Researcher: The target is a DUF4258 domain-containing protein from the Patescibacteria group.

Target sequence: MFRIPKNDAKYHWTNHVVRKMLFYGLSPDRVKRIIRSPKRVEKGIVPETIAVMQPAGTKQRPYEIWSMYSKRGQKKIIITAWRYPGISPIRDEIPIPADIISELKSEGILK

Starting minibinder: NEEERKFRELRKLYKEIVEKMIRMIEEGASEEEVEKFIEEALKELKEVAERIGLEELYEIMAKAIRQEFKIEMKQFRERQ

The predicted pose of the binder on its target:
Amino acid sequence: MFRIPKNDAKYHWTNHVVRKMLFYGLSPDRVKRIIRSPKRVEKGIVPETIAVMQPAGTKQRPYEIWSMYSKRGQKKIIITAWRYPGISPIRDEIPIPADIISELKSEGILK
Amino acid sequence: NEEERKFRELRKLYKEIVEKMIRMIEEGASEEEVEKFIEEALKELKEVAERIGLEELYEIMAKAIRQEFKIEMKQFRERQ
């Protein structure tokens, strides 16, 4: 069940990530689970950010769920999230969609 | 379950609105034409949300659509 993300002492949900969560149908609990128990951890595309992933879907129709966040003390600032169709290669850059990159630039999060 | 189905119904309409808005902008619709589309689409979204009991989610979706509009218009103007 999708619940409206609410900021608290541990998590801050940016306006951008809320729009992505609505678009991709990602709940706060799902995103938190990826952050707490990632299958893959990478450097994010913004300095001092972390990108995390869990596989999802079925063997026949696999996909990945990704999120990118930064740490501010004990708080995690959740910057974005998306679904990647299929299985991304481990040695490639993180598979962040071009529209998300453009949106982050437009919102001043990425230069 | 019933609440998941209601969410999927509302999210489907939300996605369709965002996708059409972006398409209109990319195809050169005027800002005024897009604003009129958004107002009519938000009216429908609100009516559906009220019918299925998800009014608080409507408020967040409406805010998200207006944010997306501003971003898409900015990106379009920067490409010109």

Modeller: All structures and binding outcomes here are computed, not measured.

Researcher: I'm worried E72Q might wreck binding. Should I be?

Modeller: No, it is predicted to enhance it. E72, in the binder's third helix, sits close to the target's E103, and both are negatively charged. Neutral glutamine only grazes E103, so the gain probably comes from relieving repulsion. This mutant becomes the best design so far.

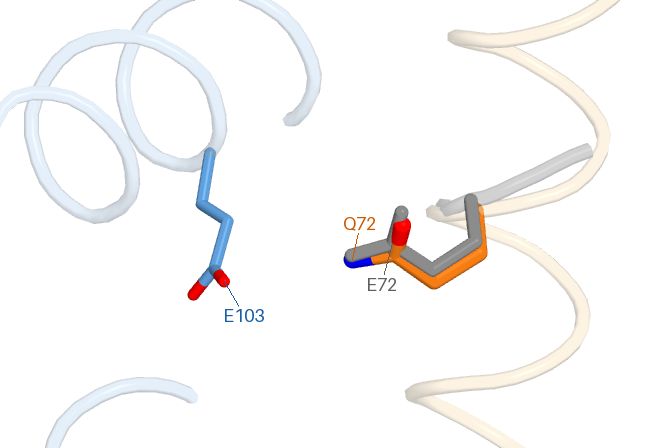
E72Q beside the target's E103, with the old side chain gray, the new one orange and target residues blue. Here and below, any dashes link polar atoms that lie close in one sampled model; the text counts only contacts that most of the models share.

Researcher: Does Q67H strengthen the binder's hold on the target?

Modeller: No, predicted binding gets far weaker. Q67, also in helix 3, packs against the target's N15 and R19 and hydrogen-bonds to R19. Histidine keeps the R19 contacts, loses N15 and adds a hydrogen bond to the target's E107. That exchange hardly explains so large a drop, though a rigid ring may fit poorly here. Q67 stays.

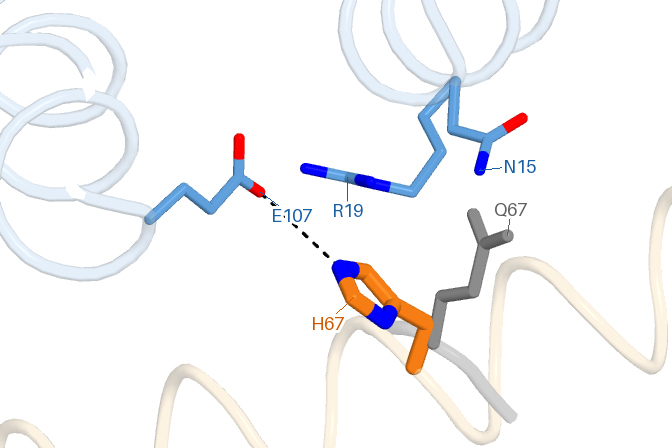
Q67H with the target's N15, R19 and E107.

Researcher: Is the interaction likely to be reinforced by Y14D with L57F?

Modeller: No, it is likely to be badly undermined. Y14 in helix 1 rests against the target's L22, and L57 in helix 3 against its F2. The mutant has no reliable modelled pose, so its contacts are unknown. Putting a charged aspartate beside a hydrophobic leucine is a plausible cause, but two things change at once. Neither is kept.

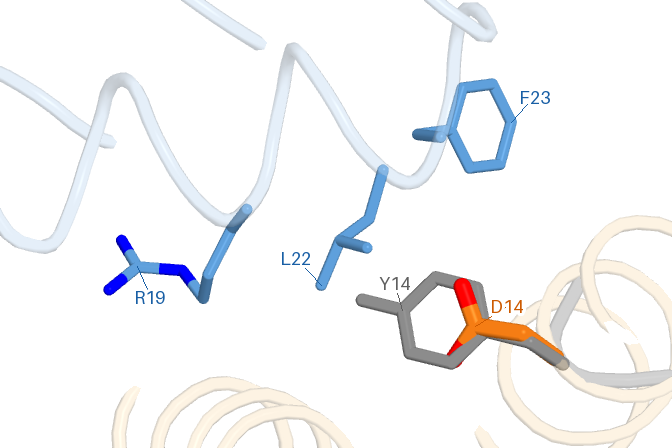
Y14D laid onto the earlier design's pose, with the target's R19, L22 and F23.

Researcher: Comment on whether L57F, I71H and Q72A together favour or disfavour binding.

Modeller: They do neither, by prediction. F57 keeps the target's F2 and also reaches its I4. H71 lies against the target's E107, as isoleucine does, and adds a hydrogen bond to it. A72 gives up the faint E103 contact, and the binder's Q75 loses a hydrogen bond to the target's S106. Gains and losses may cancel, and the set is dropped. Since L57F is tolerated here, Y14D looks the likelier cause of the previous loss.

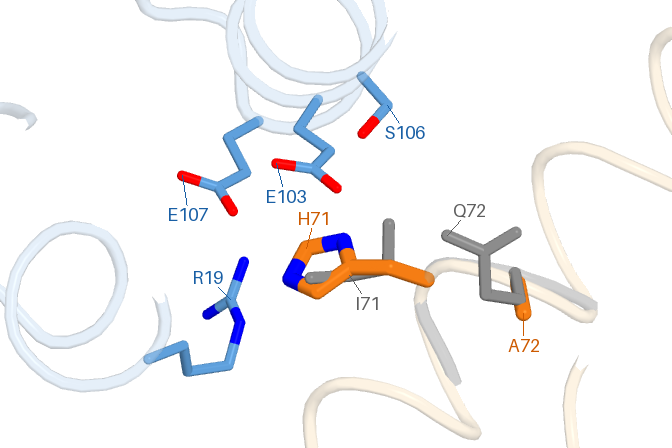
I71H and Q72A with the target's R19, E103, S106 and E107.

Researcher: Should I fear for binding with E26R, Q67E and E68D?

Modeller: No, it should improve, according to the prediction. E67 keeps glutamine's packing on the target's N15 and R19 but turns the hydrogen bond with R19 into a salt bridge. D68, like E68, bridges to R19 while sitting near the target's similarly charged E103. Position 26, in helix 1, has no lasting contact before or after. A second acid around the positive R19 is an appealing explanation, although no substitution is isolated. All three enter the best design so far.

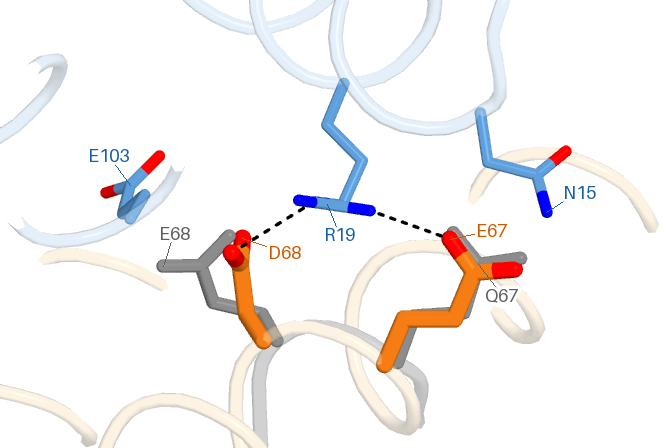
Q67E and E68D with the target's N15, R19 and E103.

Researcher: Do R11K and I60V tighten the binder's grip?

Modeller: No, the modelled grip is much weaker. R11 in helix 1 packs against the target's L22 and G25 and hydrogen-bonds to the backbone of its F23. Lysine merely brushes G25. In helix 3, V60 retains isoleucine's contact with the target's I4. The lost contacts point to R11K, suggesting that arginine's reach and broad hydrogen-bonding tip matter beyond its charge, though I60V may contribute. Both are discarded.

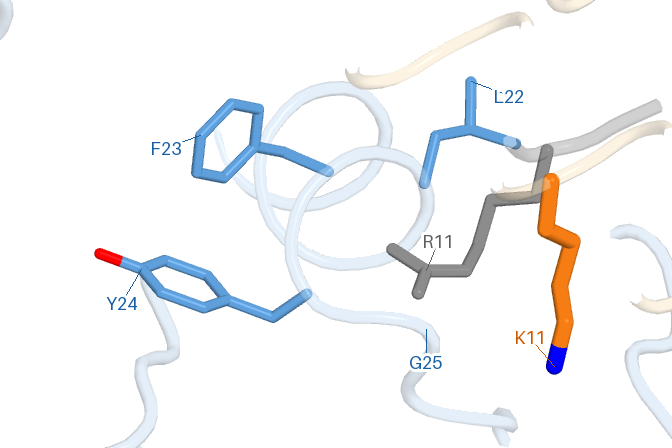
R11K with the target's L22, F23, Y24 and G25.

Researcher: Are N1Q, F7M and E56L likely to reinforce the interaction?

Modeller: No, they are likely to undermine it. F7 in helix 1 packs against the target's F2, whereas methionine shifts to its M1. L56 in helix 3 touches the target's I4, as glutamate does, and binder position 1 stays out of contact. The binder's D68 also loses its salt bridge to R19. That loss, or the missing aromatic pairing, could be responsible. The best design so far is unchanged.

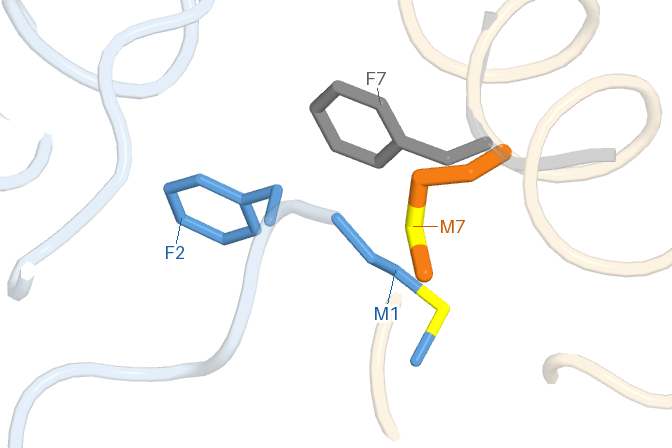
F7M with the target's M1 and F2.

Researcher: Do F7M, E19A and Q75E favour or disfavour binding?

Modeller: They strongly disfavour it in the prediction. M7 only skims the target's M1 and F2. In helix 1, A19 loses glutamate's packing on the target's F23, and the binder's V18 loses it too. E75 trades hydrogen bonds with the target's S102 and S106 for one to the E103 backbone, bringing negative charge to an acidic stretch. D68's salt bridge goes again. The damage may be spread over several sites, and nothing is retained.

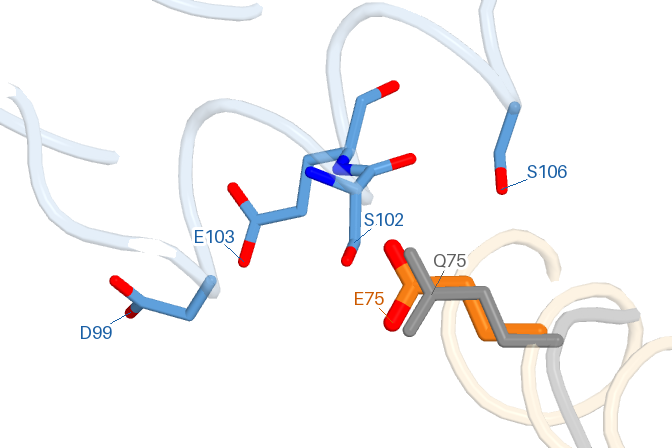
Q75E with the target's D99, S102, E103 and S106.

Researcher: I'm uneasy about R11K, E56K and M61R. Might they harm binding?

Modeller: Yes, binding is predicted to worsen greatly, and no trustworthy pose emerges. Beforehand, R11 holds the target's L22 to G25 segment, E56 touches its I4, and M61 in helix 3 packs on its L22. R11K recurs in a large loss, but replacing methionine with a charged residue beside L22 could also be costly. All three are left behind.

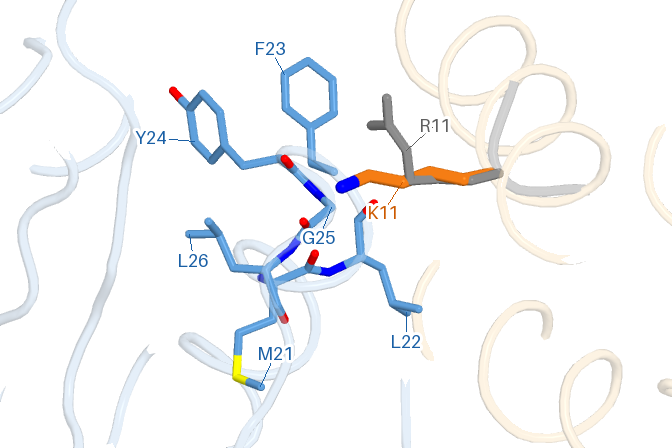
R11K laid onto the earlier design's pose, with the target's M21 through L26.

Researcher: Does Y14F make the binder hold on more firmly?

Modeller: No, predicted binding stays roughly where it was. Phenylalanine keeps tyrosine's contact with the target's L22 and adds one with F23. The hydroxyl therefore seems dispensable at this hydrophobic patch, but the extra packing brings no clear benefit. Y14 stays for now.

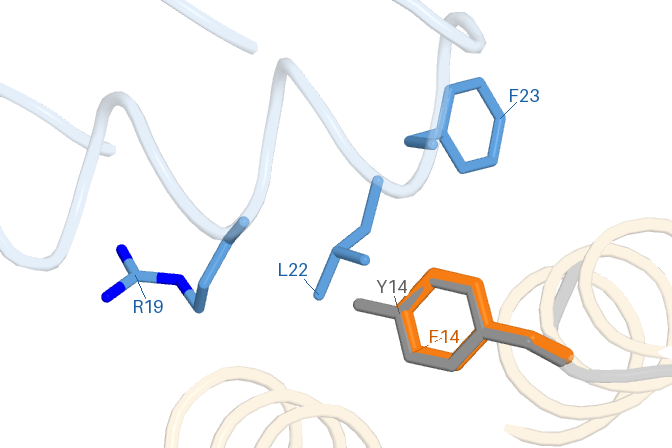
Y14F with the target's R19, L22 and F23.

Researcher: Is the interaction likely to be reinforced by Y14F with Q75I?

Modeller: Yes, likely reinforced. F14 again packs on the target's L22 and F23. Late in helix 3, I75 gives up glutamine's hydrogen bonds to S102 and S106 and lies against the target's S102, E103 and S106. The binder's R26 also gains a salt bridge to the target's D99. As Y14F alone changes little, Q75I makes the difference, at least alongside F14. Nonpolar packing may suit this helix face better than exposed hydrogen bonds that compete with water. This is now the best design so far.

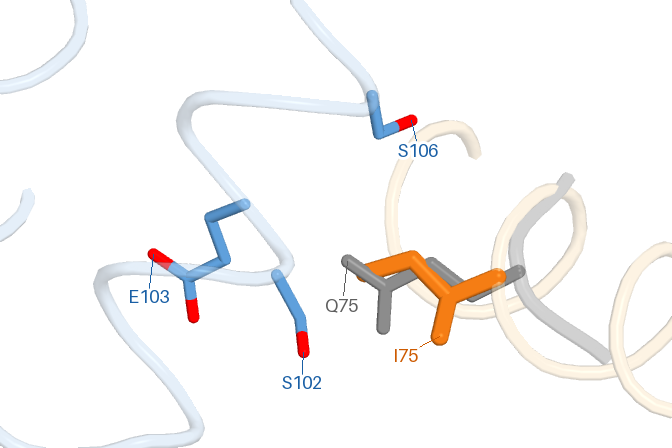
Q75I with the target's S102, E103 and S106.

Researcher: Comment on how F7R with E19P affects binding.

Modeller: The pair is predicted to disfavour it. R7 leaves the target's F2 for its M1 and R3, placing two positive charges together. P19 still touches the target's F23, but proline tends to distort a helix, and the binder's F14 and V18 both lose F23. Either substitution could be to blame, and neither is carried forward.

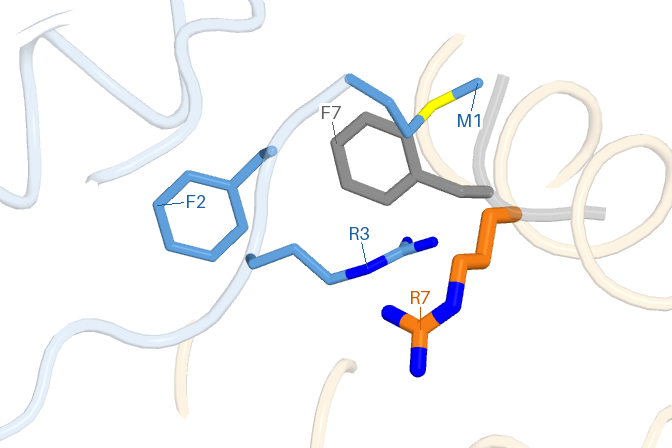
F7R with the target's M1, F2 and R3.

Researcher: I'm worried E4S and R26G could spoil binding. Should I be?

Modeller: No, they seem to leave predicted binding alone. Near the start of helix 1, S4 grazes the target's M1 just as E4 does. Glycine at 26 removes the salt bridge to the target's D99, which suggests that the bridge contributes little. The best design so far stands.

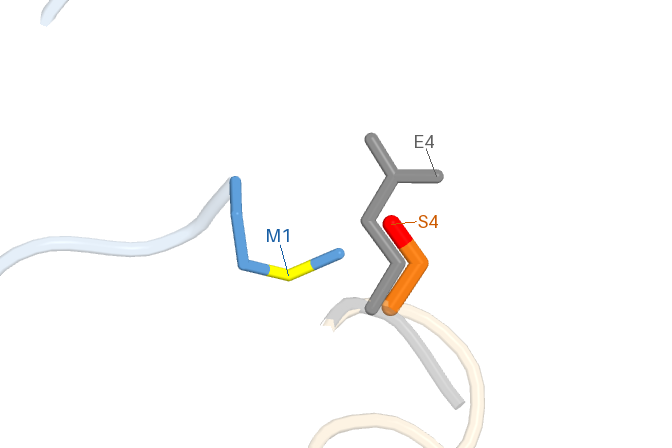
E4S with the target's M1.

Researcher: Does R26K strengthen the hold?

Modeller: No, the computed hold is about the same. Lysine preserves the positive charge and the salt bridge to the target's D99, so it appears interchangeable with arginine here. R26 remains.

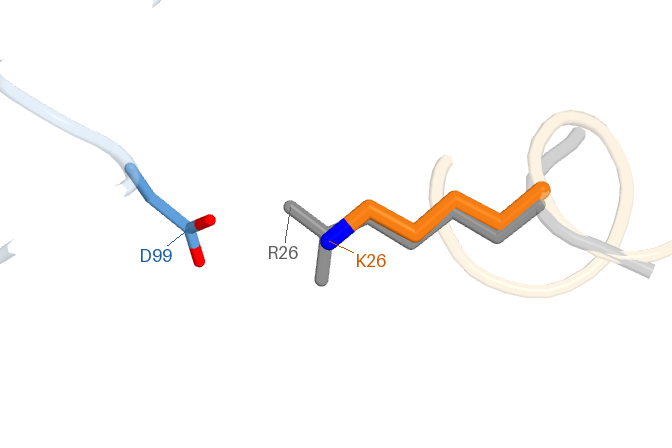
R26K with the target's D99.

Researcher: Would R26Y be expected to reinforce the interaction?

Modeller: No, it is likely left as is. Tyrosine loses the bridge to the target's D99 and finds no stable contact in its place. Together with glycine and lysine, this suggests a permissive position. R26 is kept.

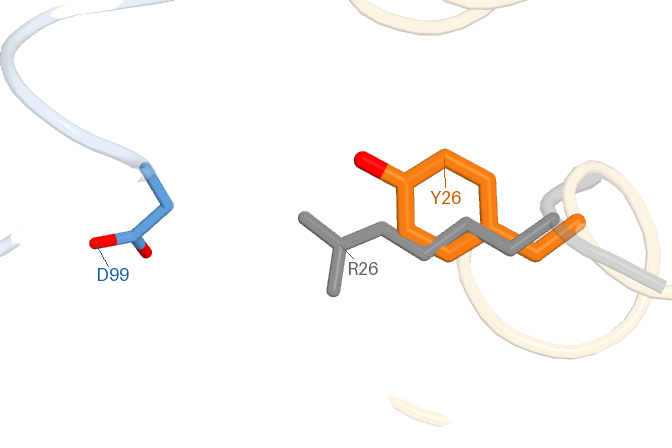
R26Y with the target's D99.

Researcher: Does E67D favour or disfavour binding?

Modeller: Neither, as modelled. E67 packs against the target's R19 and forms a salt bridge with it, while the shorter aspartate scarcely reaches it. The contacts don't explain why that costs so little, though a nearby negative charge may be enough. E67 stays.

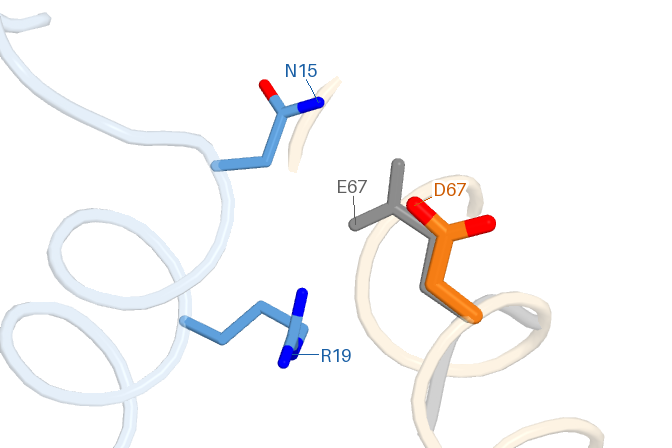
E67D with the target's N15 and R19.

Researcher: Should I worry about E16S, E35A and K46R?

Modeller: No, binding is predicted to be essentially unaffected. Position 16 is in helix 1, and 35 and 46 are in helix 2. None has a persistent target contact before or after, which probably explains the indifference. They are not adopted.

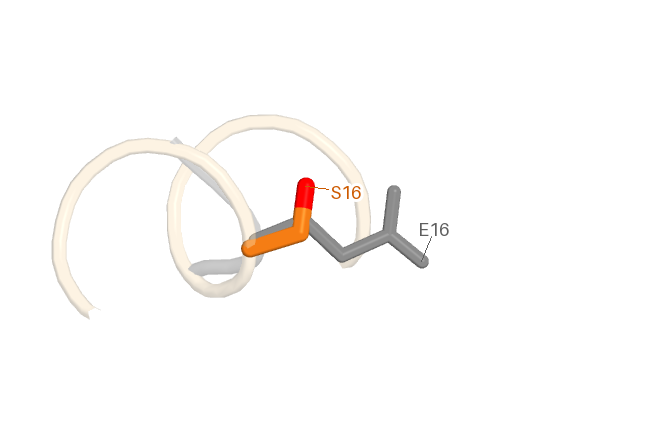
E16S, with no target residue near enough to be drawn.

Researcher: Does E3D strengthen the binder's attachment?

Modeller: No, predicted binding hardly moves. At the start of helix 1, aspartate keeps both glutamate's charge and its packing against the target's M1, so length seems unimportant here. E3 remains.

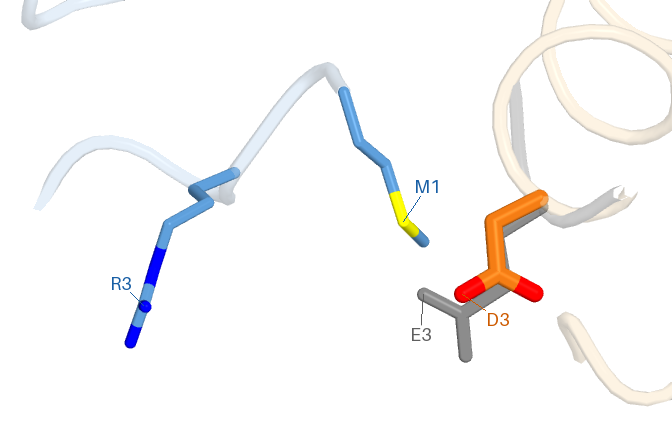
E3D with the target's M1 and R3.

Researcher: Are E3Q, R11Y and L57I likely to reinforce the interaction?

Modeller: No, they are likely to undermine it severely. Q3 has only a faint contact with the target's M1, and I57 moves from its F2 to I4. Y11 hydrogen-bonds to the target backbone at L22, F23 and G25, yet the binder's F14 and E19 lose their packing on F23, and the D99 bridge goes. New hydrogen bonds apparently cannot offset the disturbed packing, though no single substitution can be blamed. None is kept.

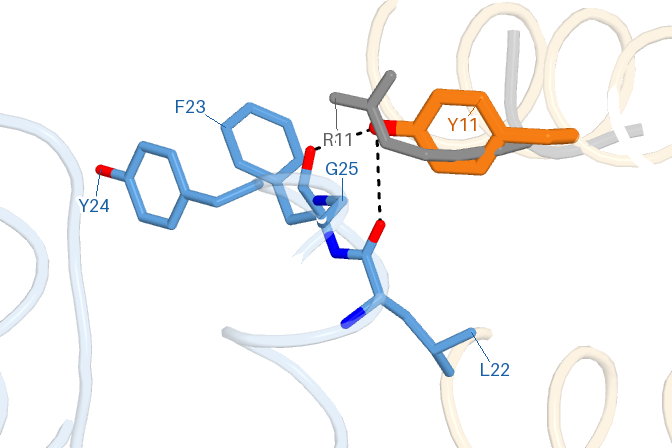
R11Y with the target's L22, F23, Y24 and G25.

Researcher: Which design comes out best overall?

Modeller: The one carrying Y14F, E26R, Q67E, E68D, E72Q and Q75I. It is predicted to bind far better than the starting design, with a confidently modelled interface.

Final sequence: NEEERKFRELRKLFKEIVEKMIRMIREGASEEEVEKFIEEALKELKEVAERIGLEELYEIMAKAIREDFKIQMKIFRERQ

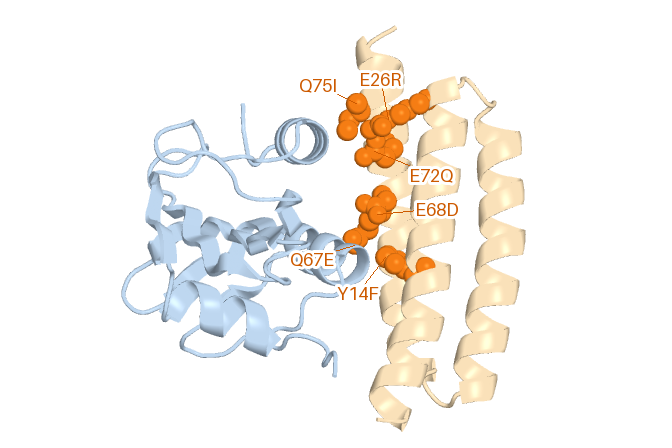
The final complex, with the target pale blue, the binder pale orange and side chains that differ from the start as orange spheres.

Researcher: What does this target want from a binder?

Modeller: The predictions favour hydrophobic cover for the target's L22 and F23, supplied by an aromatic ring at binder position 14 together with V18 and M61, with K15 and E19 also lying against F23. They favour arginine at 11, hydrogen-bonded to the target backbone. At the target's F2 and I4, they favour keeping F7 and nonpolar side chains at 57 and 60. Every mutant replacing R11 or F7 fares worse, although each carries other substitutions too.

Along helix 3, they favour acids at 67 and 68 around the target's R19, a neutral residue at 72 beside its E103, and isoleucine at 75 against its S102, E103 and S106. Position 26 and the sites tested away from the interface look tolerant.

They argue against histidine at 67 and negative charge at 72. Less certainly, since these come in combinations, they also argue against an acid at 75, charges at 14 or 61, positive charge near the target's R3, and proline within helix 1.